The target is a DUF1642 domain-containing protein from Bradyrhizobium: MPVTFKDILQAFEFADVSGGMGECHTFVCRQTGKIYYQFDDDSLQDLEEDELPDDIEDEAKYLRIPNSRDFDLGKPLVIAFVRELLPDDLDEVRYFFSKRGAYQKFKALLSRRRAIGAWHDYRNKATERALRDWCEVHSIEIVD

The starting design is a 64-residue minibinder: QPPSRRAFFYLNKKEIREEAERLINDSDEDLSELKKEMEKATTRRDLLFVLVRISKYIFLDENQ

The predicted pose of the binder on its target:
């Protein structure tokens, strides 16, 4: 089946939900481009229409879709955004990440700067670039 | 008590729509485009996708 960028992004976002109970891992079949969702809670797996292949752990057949950390879309992206668009706040943001609750503090800063929308646009564009580059590197064809 | 982003996976379609509406209504941000996407979604997976995106927009459960 052909896959769209939305399909890849959806799988990325599901797998990117923080770890813990209900964690999701997503895979793309190298040959077909079909996407599979693996939940660590079996009750959630029963709700998925497509059953996991018995050999889903075969890395020669299935690529696990990387998460935000693998793509440097967390702290490194925040620092890149602030350096580019809010440079006067860079030292303060670096200080946030030396403490607990960095993202709550970052949100408060973005609100004060009326930049929440700009941040999400920046993050969305970086995420799309990372996923499209990853698909290209692994010869995963996306039909837009 | 509000559900965490991880708990979203346990919600049925109706509960997903209710949670999205609550998050949108409680936010000071303009989420009208995501609201339109929620209205167009029909499958549970598509609804969850929109709910996860809403939760990221409002920094729900960002603890890094």
């Amino acid at each position: 089946m052909p896959v769209t960028f939305k399909d890849i992004l959806q799988a990325f976002e599901f797998a990117d939900v923080s770890g813990g109970m209900g964690e999701c891992h997503t895979f793309v079949c190298r040959q077909t481009g079909k996407i599979y969702y693996q939940f660590d809670d079996d009750s959630l797996q029963d709700l998925e229409e497509d059953e996991l292949p018995d050999d889903i752990e075969d890395e020669a057949k299935y690529l696990r879709i990387p998460n935000s950390r693998d793509f440097d879309l967390g702290k490194p992206l925040v620092i890149a955004f602030v350096r580019e668009l809010l440079p006067d706040d860079l030292d303060e943001v670096r200080y946030f990440f030396s403490k607990r609750g960095a993202y709550q503090k970052f949100k408060a800063l973005l609100s004060r700067r009326r930049a929440i929308g700009a941040w999400h646009d920046y993050r969305n564009k970086a995420t799309e670039r990372a996923l499209r580059d990853w698909c290209e590197v692994h010869s995963i064809e996306i039909v837009d | 008590q509000p559900p965490s982003r991880r708990a979203f996976f346990y919600l049925n379609k109706k509960e997903i729509r209710e949670e999205a509406e609550r998050l949108i209504n409680d936010s000071d941000e303009d989420l009208s485009e995501l609201k339109k996407e929620m209205e167009k979604a029909t499958t549970r997976r598509d609804l969850l996708f929109v709910l996860v995106r809403i939760s990221k927009y409002i920094f729900l459960d960002e603890n890094q």

The target site centres on a nonpolar patch formed by F14, V17, F39 and L44. Around it lie Q10, Y37 and the acidic E13, D16, E23, D41 and E48, with a further helical surface running from Y103 to N124. Binder F9, L48 and V52 initially cover the patch, Y10, R45, D46, F49 and K56 engage its surroundings, and E29, Y57 and I58 meet the further surface.

All structures and binding effects here are computed, not measured. Each round edits the best design so far, and only improvements are kept.

Round 1. Would R5->A make the binder better?

Prediction: Probably not; it looks worse. In the binder's first helix, arginine only grazes target V17, while alanine settles against it. Elsewhere, binder R45 loses its salt bridge to target E48, which may outweigh new contacts such as binder R44 pairing with target D46.

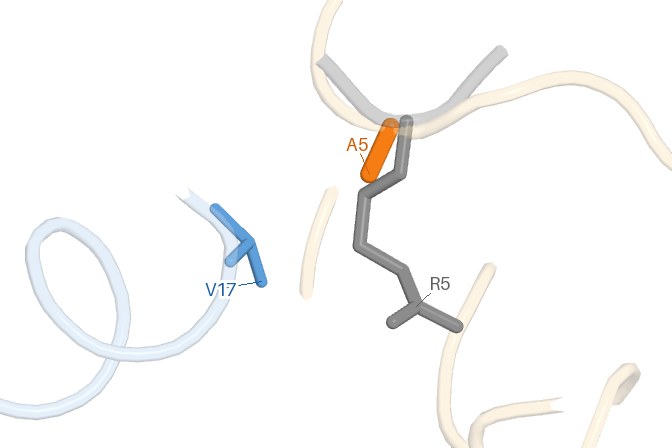
R5->A beside target V17, with the old side chain gray, the new one orange and the target blue. Throughout, dashed lines are the polar contacts of just the one model drawn; some don't hold up in repeat predictions, and the text doesn't count them.

Round 2. Is K56->Q predicted to improve on the best design so far?

Prediction: No, it is a step backward. K56, in the binder's fourth helix, forms salt bridges with target E13 and D16. Glutamine offers only a hydrogen bond to E13, suggesting that this acidic spot prefers a positive charge.

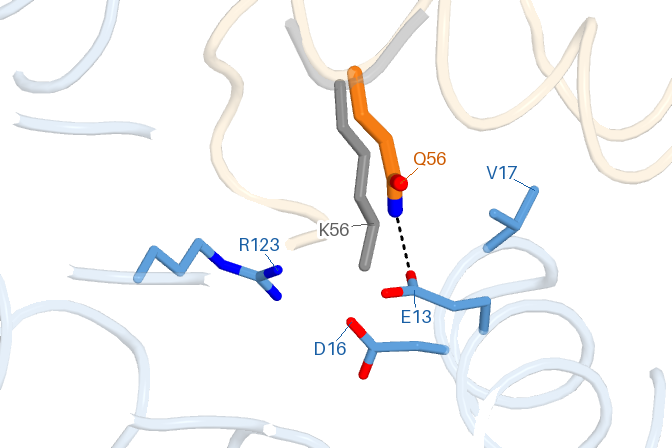
K56->Q with target E13, D16, V17 and R123.

Round 3. True or false: with R44->K + F59->W, the binder is expected to bind less well.

Prediction: True, it should bind less well. Both edits add contact from the fourth helix: lysine rests on target L47, which arginine only brushed, and tryptophan reaches target Y103, F106 and K107, where phenylalanine had no steady partner. However, binder D46 loses its hydrogen bond to target Q10, and binder R45 leaves target Y37. Neither edit can be blamed individually.

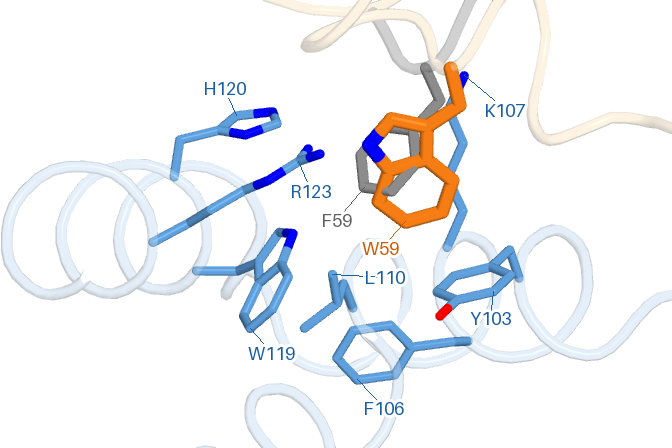
F59->W among target residues including Y103, F106 and K107.

Round 4. Would Y10->W + L48->N hurt how the binder sticks to the target?

Prediction: Yes, it is predicted to hurt badly. Binder Y10 hydrogen-bonds to target D41 and leans on L44, while binder L48 covers target F14. The variant cannot be placed reliably, so its contacts are unknown. Losing the tyrosine hydroxyl and putting a polar amide against the nonpolar patch are both plausible costs.

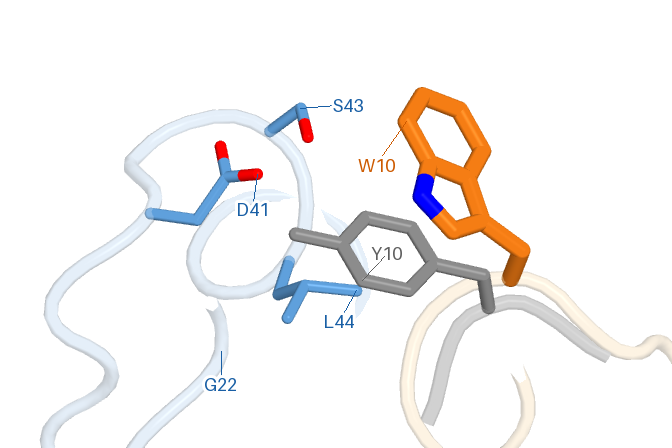
Y10->W laid onto the earlier pose, near target D41, S43 and L44.

Round 5. Does Y57->Q + F59->Y enhance the predicted affinity?

Prediction: No, it is comparable, and the edits are not kept. Glutamine preserves tyrosine's backbone hydrogen bond and packing with target H120, but gives up target I116. Neither ring at binder position 59 has a steady partner. A backbone bond needs no particular side chain, which may explain the tolerance.

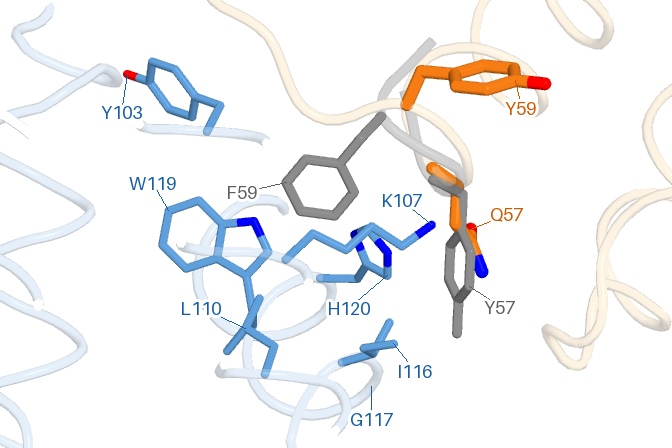
Y57->Q + F59->Y near target K107, I116 and H120.

Round 6. Would F59->L make the binder better?

Prediction: Probably not; it looks worse. Neither side chain holds the target steadily, yet the binder shifts. Its R45 leaves target Q10, F14 and E48 for L47. The effect seems indirect, perhaps because the ring helps position the fourth helix.

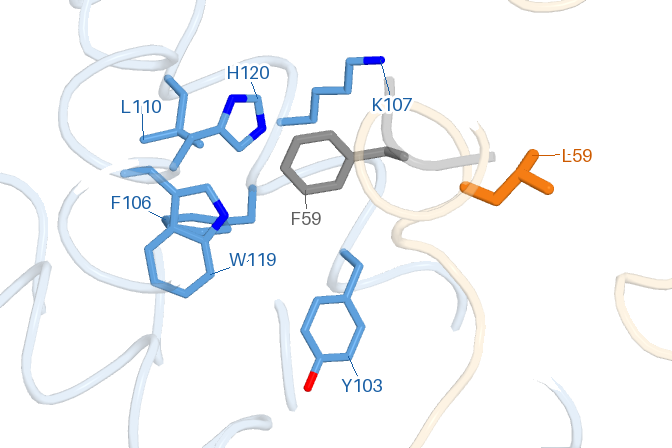
F59->L near target Y103, K107 and W119.

Round 7. Is F59->W, on its own, predicted to be an improvement?

Prediction: No, it is a step backward. The larger ring gains contact with target K107 and W119, but binder R45 loses target Q10 and E48, and binder D46 again loses its bond to Q10. Extra contact at this end of the helix apparently comes at the other end's expense.

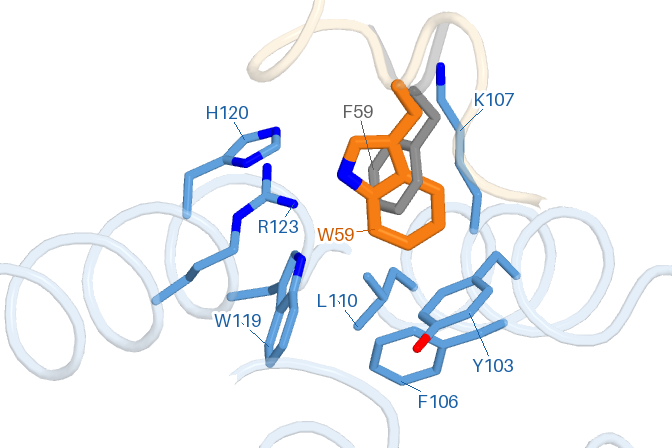
F59->W near target K107, W119 and H120.

Round 8. True or false: L48->F weakens the modelled binding.

Prediction: True, it is expected to weaken. Leucine touches target F14, whereas phenylalanine also spreads over V17 and L47. The binder moves, drawing its R45 away from target Q10 and Y37. The ring suits the patch chemically but may be too bulky for the original fit.

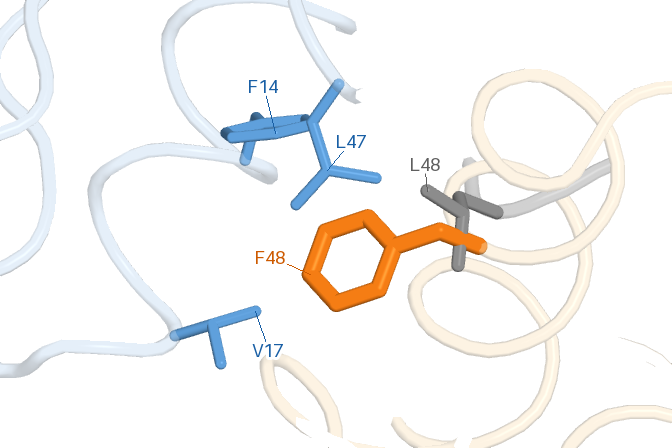
L48->F with target F14, V17 and L47.

Round 9. Would D46->I + N63->S hurt the binder's hold?

Prediction: Yes, it is predicted to hurt. Isoleucine's side chain cannot reproduce the hydrogen bond from binder D46 to target Q10. In the binder's tail, serine merely skims target G19 and G20, where asparagine had no lasting contact. The lost bond is a likely cost, though the edits are not separated.

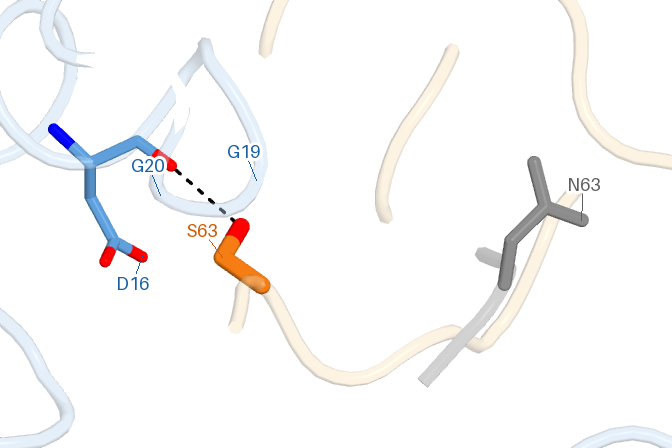
N63->S near target D16, G19 and G20, with the old binder laid onto the new pose.

Round 10. Does R6->S show higher computed affinity than the best design so far?

Prediction: Yes, it is higher, and S6 is carried forward. Arginine lightly touches target V17 and S18, and serine is just as marginal near G19 and G22. The gains lie nearby: binder F9 reaches target S18, and binder Y10 hydrogen-bonds to the backbone of target M21. A smaller residue may let the first helix settle against this loop.

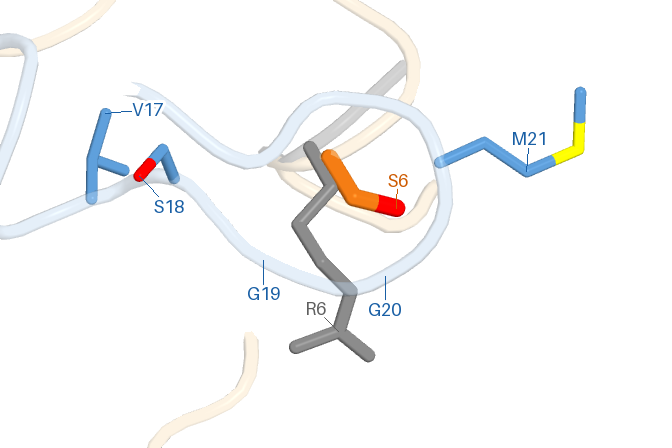
R6->S beside the target stretch from V17 to M21.

Round 11. With S6 in place, would F59->L make the binder better?

Prediction: Probably not; it again looks worse. Phenylalanine now grazes target K107, while leucine nestles against K107, W119 and H120. Binder R45 once more loses target Q10 and E48, suggesting the same poor trade as in round 7.

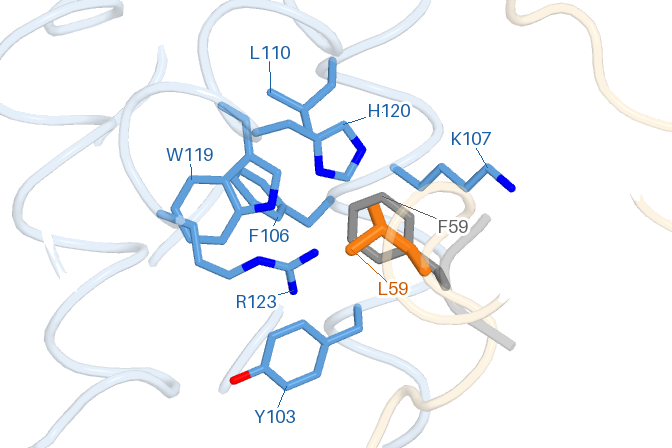
F59->L among target residues including K107, W119 and H120.

Round 12. Is L48->S + Y57->L predicted to improve on the best design so far?

Prediction: No, it is a large step backward. Serine still meets target F14 but offers much less nonpolar surface. Leucine at 57 keeps the backbone bond to target H120 and loses tyrosine's packing on I116 and H120. Since position 57 tolerated a change in round 5, suspicion leans toward position 48, without proof.

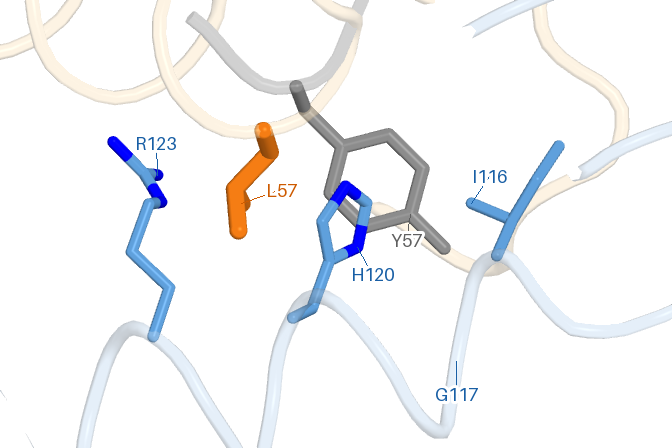
Y57->L with target I116, G117, H120 and R123.

Round 13. True or false: with R45->K + L60->G, predicted binding falls.

Prediction: False; it should bind better, and both edits are kept. Lysine retains arginine's contacts with target F14 and Y37 and its salt bridge to E48. Glycine, replacing a disengaged loop leucine, only brushes target Y103. Binder E29 gains a salt bridge to target K107 and a hydrogen bond to H120, although the contacts gained in round 10 disappear. Either the shorter cation or a more flexible loop could be responsible.

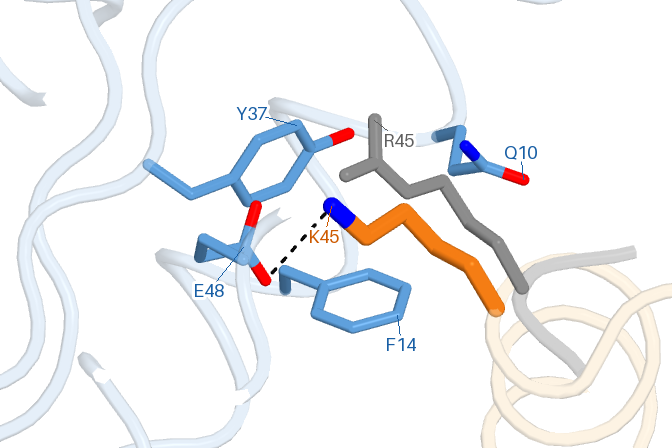
R45->K with target Q10, F14, Y37 and E48.

Round 14. Would Y10->R + F49->Q hurt how the binder sticks?

Prediction: No, it is expected to help, and both edits are carried forward. Arginine replaces tyrosine's hydrogen bond to target D41 with salt bridges to E23 and D41, still resting on L44. Glutamine gives up phenylalanine's contact with target L9 but hydrogen-bonds to Q10 and E13, which the ring only covered. Binder R53 takes over target E13 from binder K56. Both edits seem to match polar partners, though their shares are unresolved here.

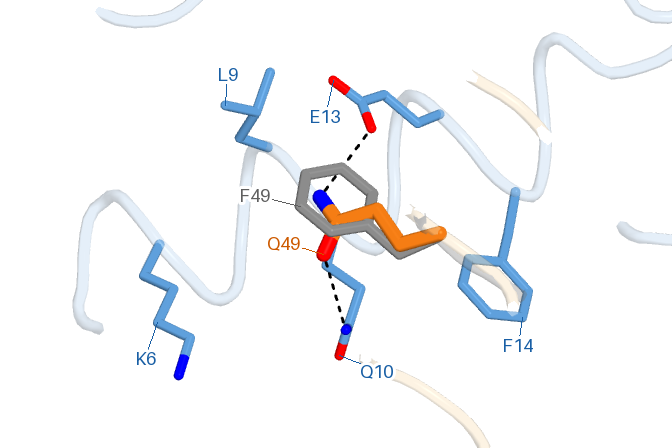
F49->Q near target L9, Q10, E13 and F14.

Round 15. Does F9->M enhance the modelled affinity?

Prediction: No, it is greatly diminished. Binder F9 sits among target F14, V17, C24, F39 and L44. Methionine loses V17 and C24 and picks up L47, while the binder shifts and its R10 loses its salt bridges. A rigid, flat ring probably anchors the first helix better than a flexible chain.

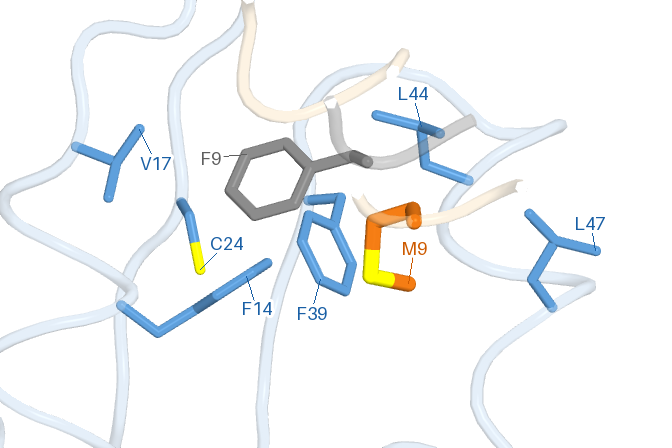
F9->M among target F14, V17, C24, F39, L44 and L47.

Round 16. Would I58->R + F59->L make the binder better?

Prediction: Probably not; it looks far worse. Binder position 58 loses its backbone hydrogen bond to target K107, and position 59 moves from the fringe of target Y103 and Q104 onto I116. In the shifted pose, binder E29 loses its salt bridge and binder L48 leaves target F14. Arginine may be repelled by K107, but F59->L has already been unfavorable alone.

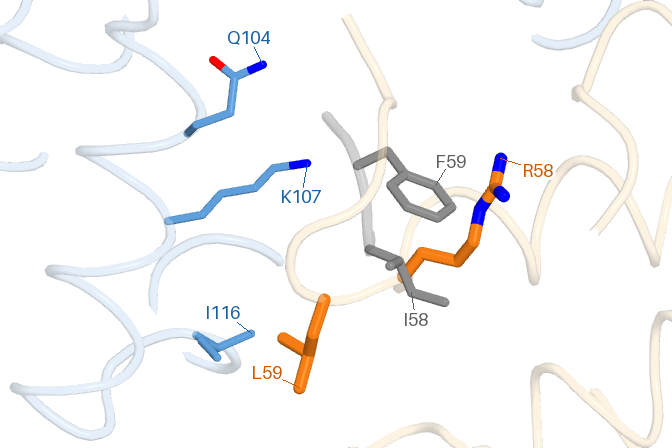
I58->R + F59->L with target Q104, K107 and I116.

Round 17. Is K45->R + D46->S predicted to be an improvement?

Prediction: No, it is a major step backward. The binder moves, and arginine pairs with target E49 instead of E48, keeping Y37 but leaving Q10 and F14. Serine drops aspartate's hydrogen bond to target Q10, and binder Q49 loses its own bond there. Side-chain length may keep this network aligned, though either edit could be the cause.

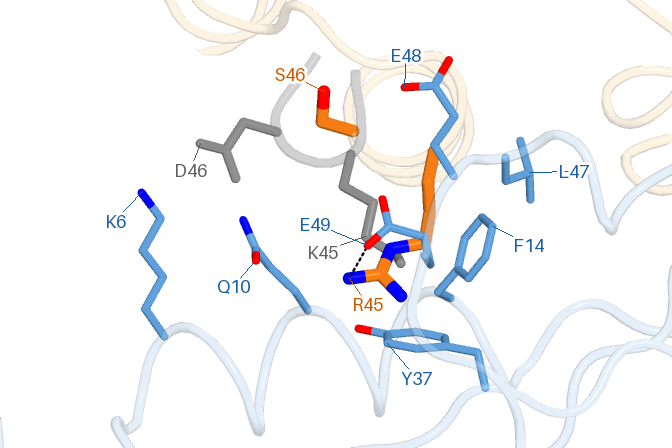
K45->R + D46->S near target Q10, Y37, E48 and E49.

Round 18. True or false: with Q49->F, the binder is expected to bind less well than the best design so far.

Prediction: True, it should bind far less well. The restored ring covers target L9, Q10, E13 and F14 but cannot make glutamine's hydrogen bonds, and binder R53 loses its salt bridge to target E13. This reversal isolates one edit from round 14 and supports a substantial role for binder Q49, probably through its polar contacts.

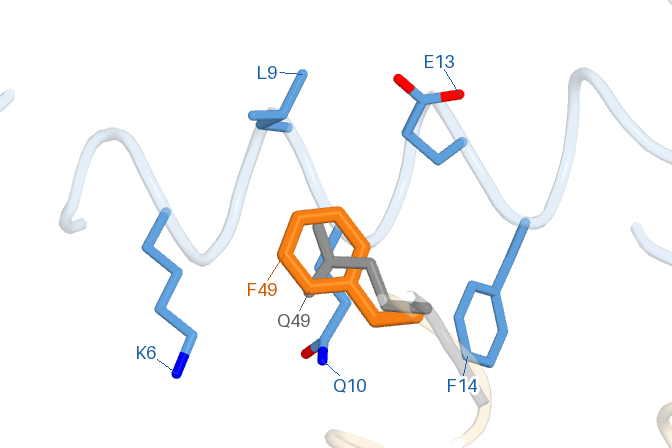
Q49->F near target L9, Q10, E13 and F14.

Round 19. Would R5->K + K45->A hurt the binder's hold?

Prediction: Yes, it is predicted to hurt severely. No dependable pose emerges, so any explanation rests on the old contacts. Binder R5 scarcely meets target V17, whereas binder K45 lies along target Q10, F14 and Y37 and pairs with E48. Alanine lacks both that reach and that charge, making it the likelier culprit.

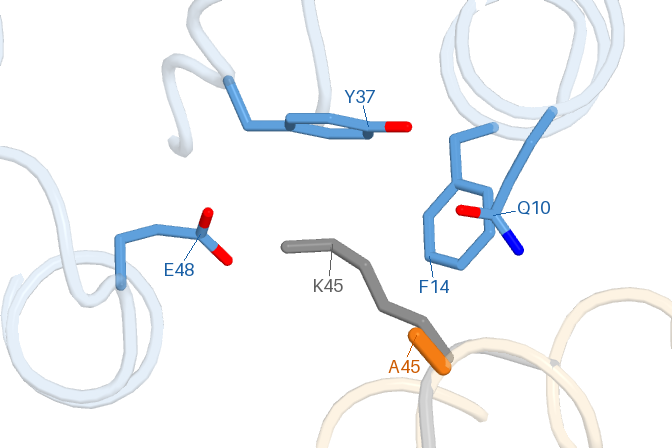
K45->A laid onto the earlier pose, with target Q10, F14, Y37 and E48.

The best design overall comes from round 14 and carries R6->S + Y10->R + R45->K + F49->Q + L60->G. It has a confidently modelled interface and is predicted to be far better than the start: QPPSRSAFFRLNKKEIREEAERLINDSDEDLSELKKEMEKATTRKDLLQVLVRISKYIFGDENQ

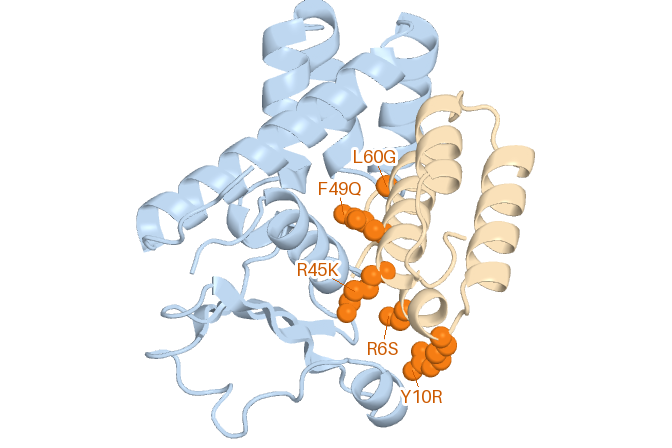
The final complex, with the target pale blue, the binder pale orange and side chains that differ from the start as orange spheres.

The predictions favor a fitted nonpolar centre surrounded by matched polar groups. At the centre, they favor phenylalanine at binder position 9 and leucine at 48 against target F14, with binder V52 resting on target V17. Around it, they favor positive charges facing the target's acids: binder R10 for E23 and D41, K45 for E48, R53 for E13 and K56 for D16. Binder Q49 and D46 supply hydrogen bonds around target Q10, with the clearest evidence for Q49. On the further surface, binder E29 and the backbone at 57 and 58 hold target K107. A small serine is favored at binder position 6, while glycine at 60 is supported only together with K45.

The predictions argue against a flexible replacement for binder F9, neutralizing K56, a ring at 49, and a bulkier or possibly a polar residue at 48. They also disfavor leucine or tryptophan at 59, where added local contact repeatedly comes with lost salt bridges or hydrogen bonds elsewhere.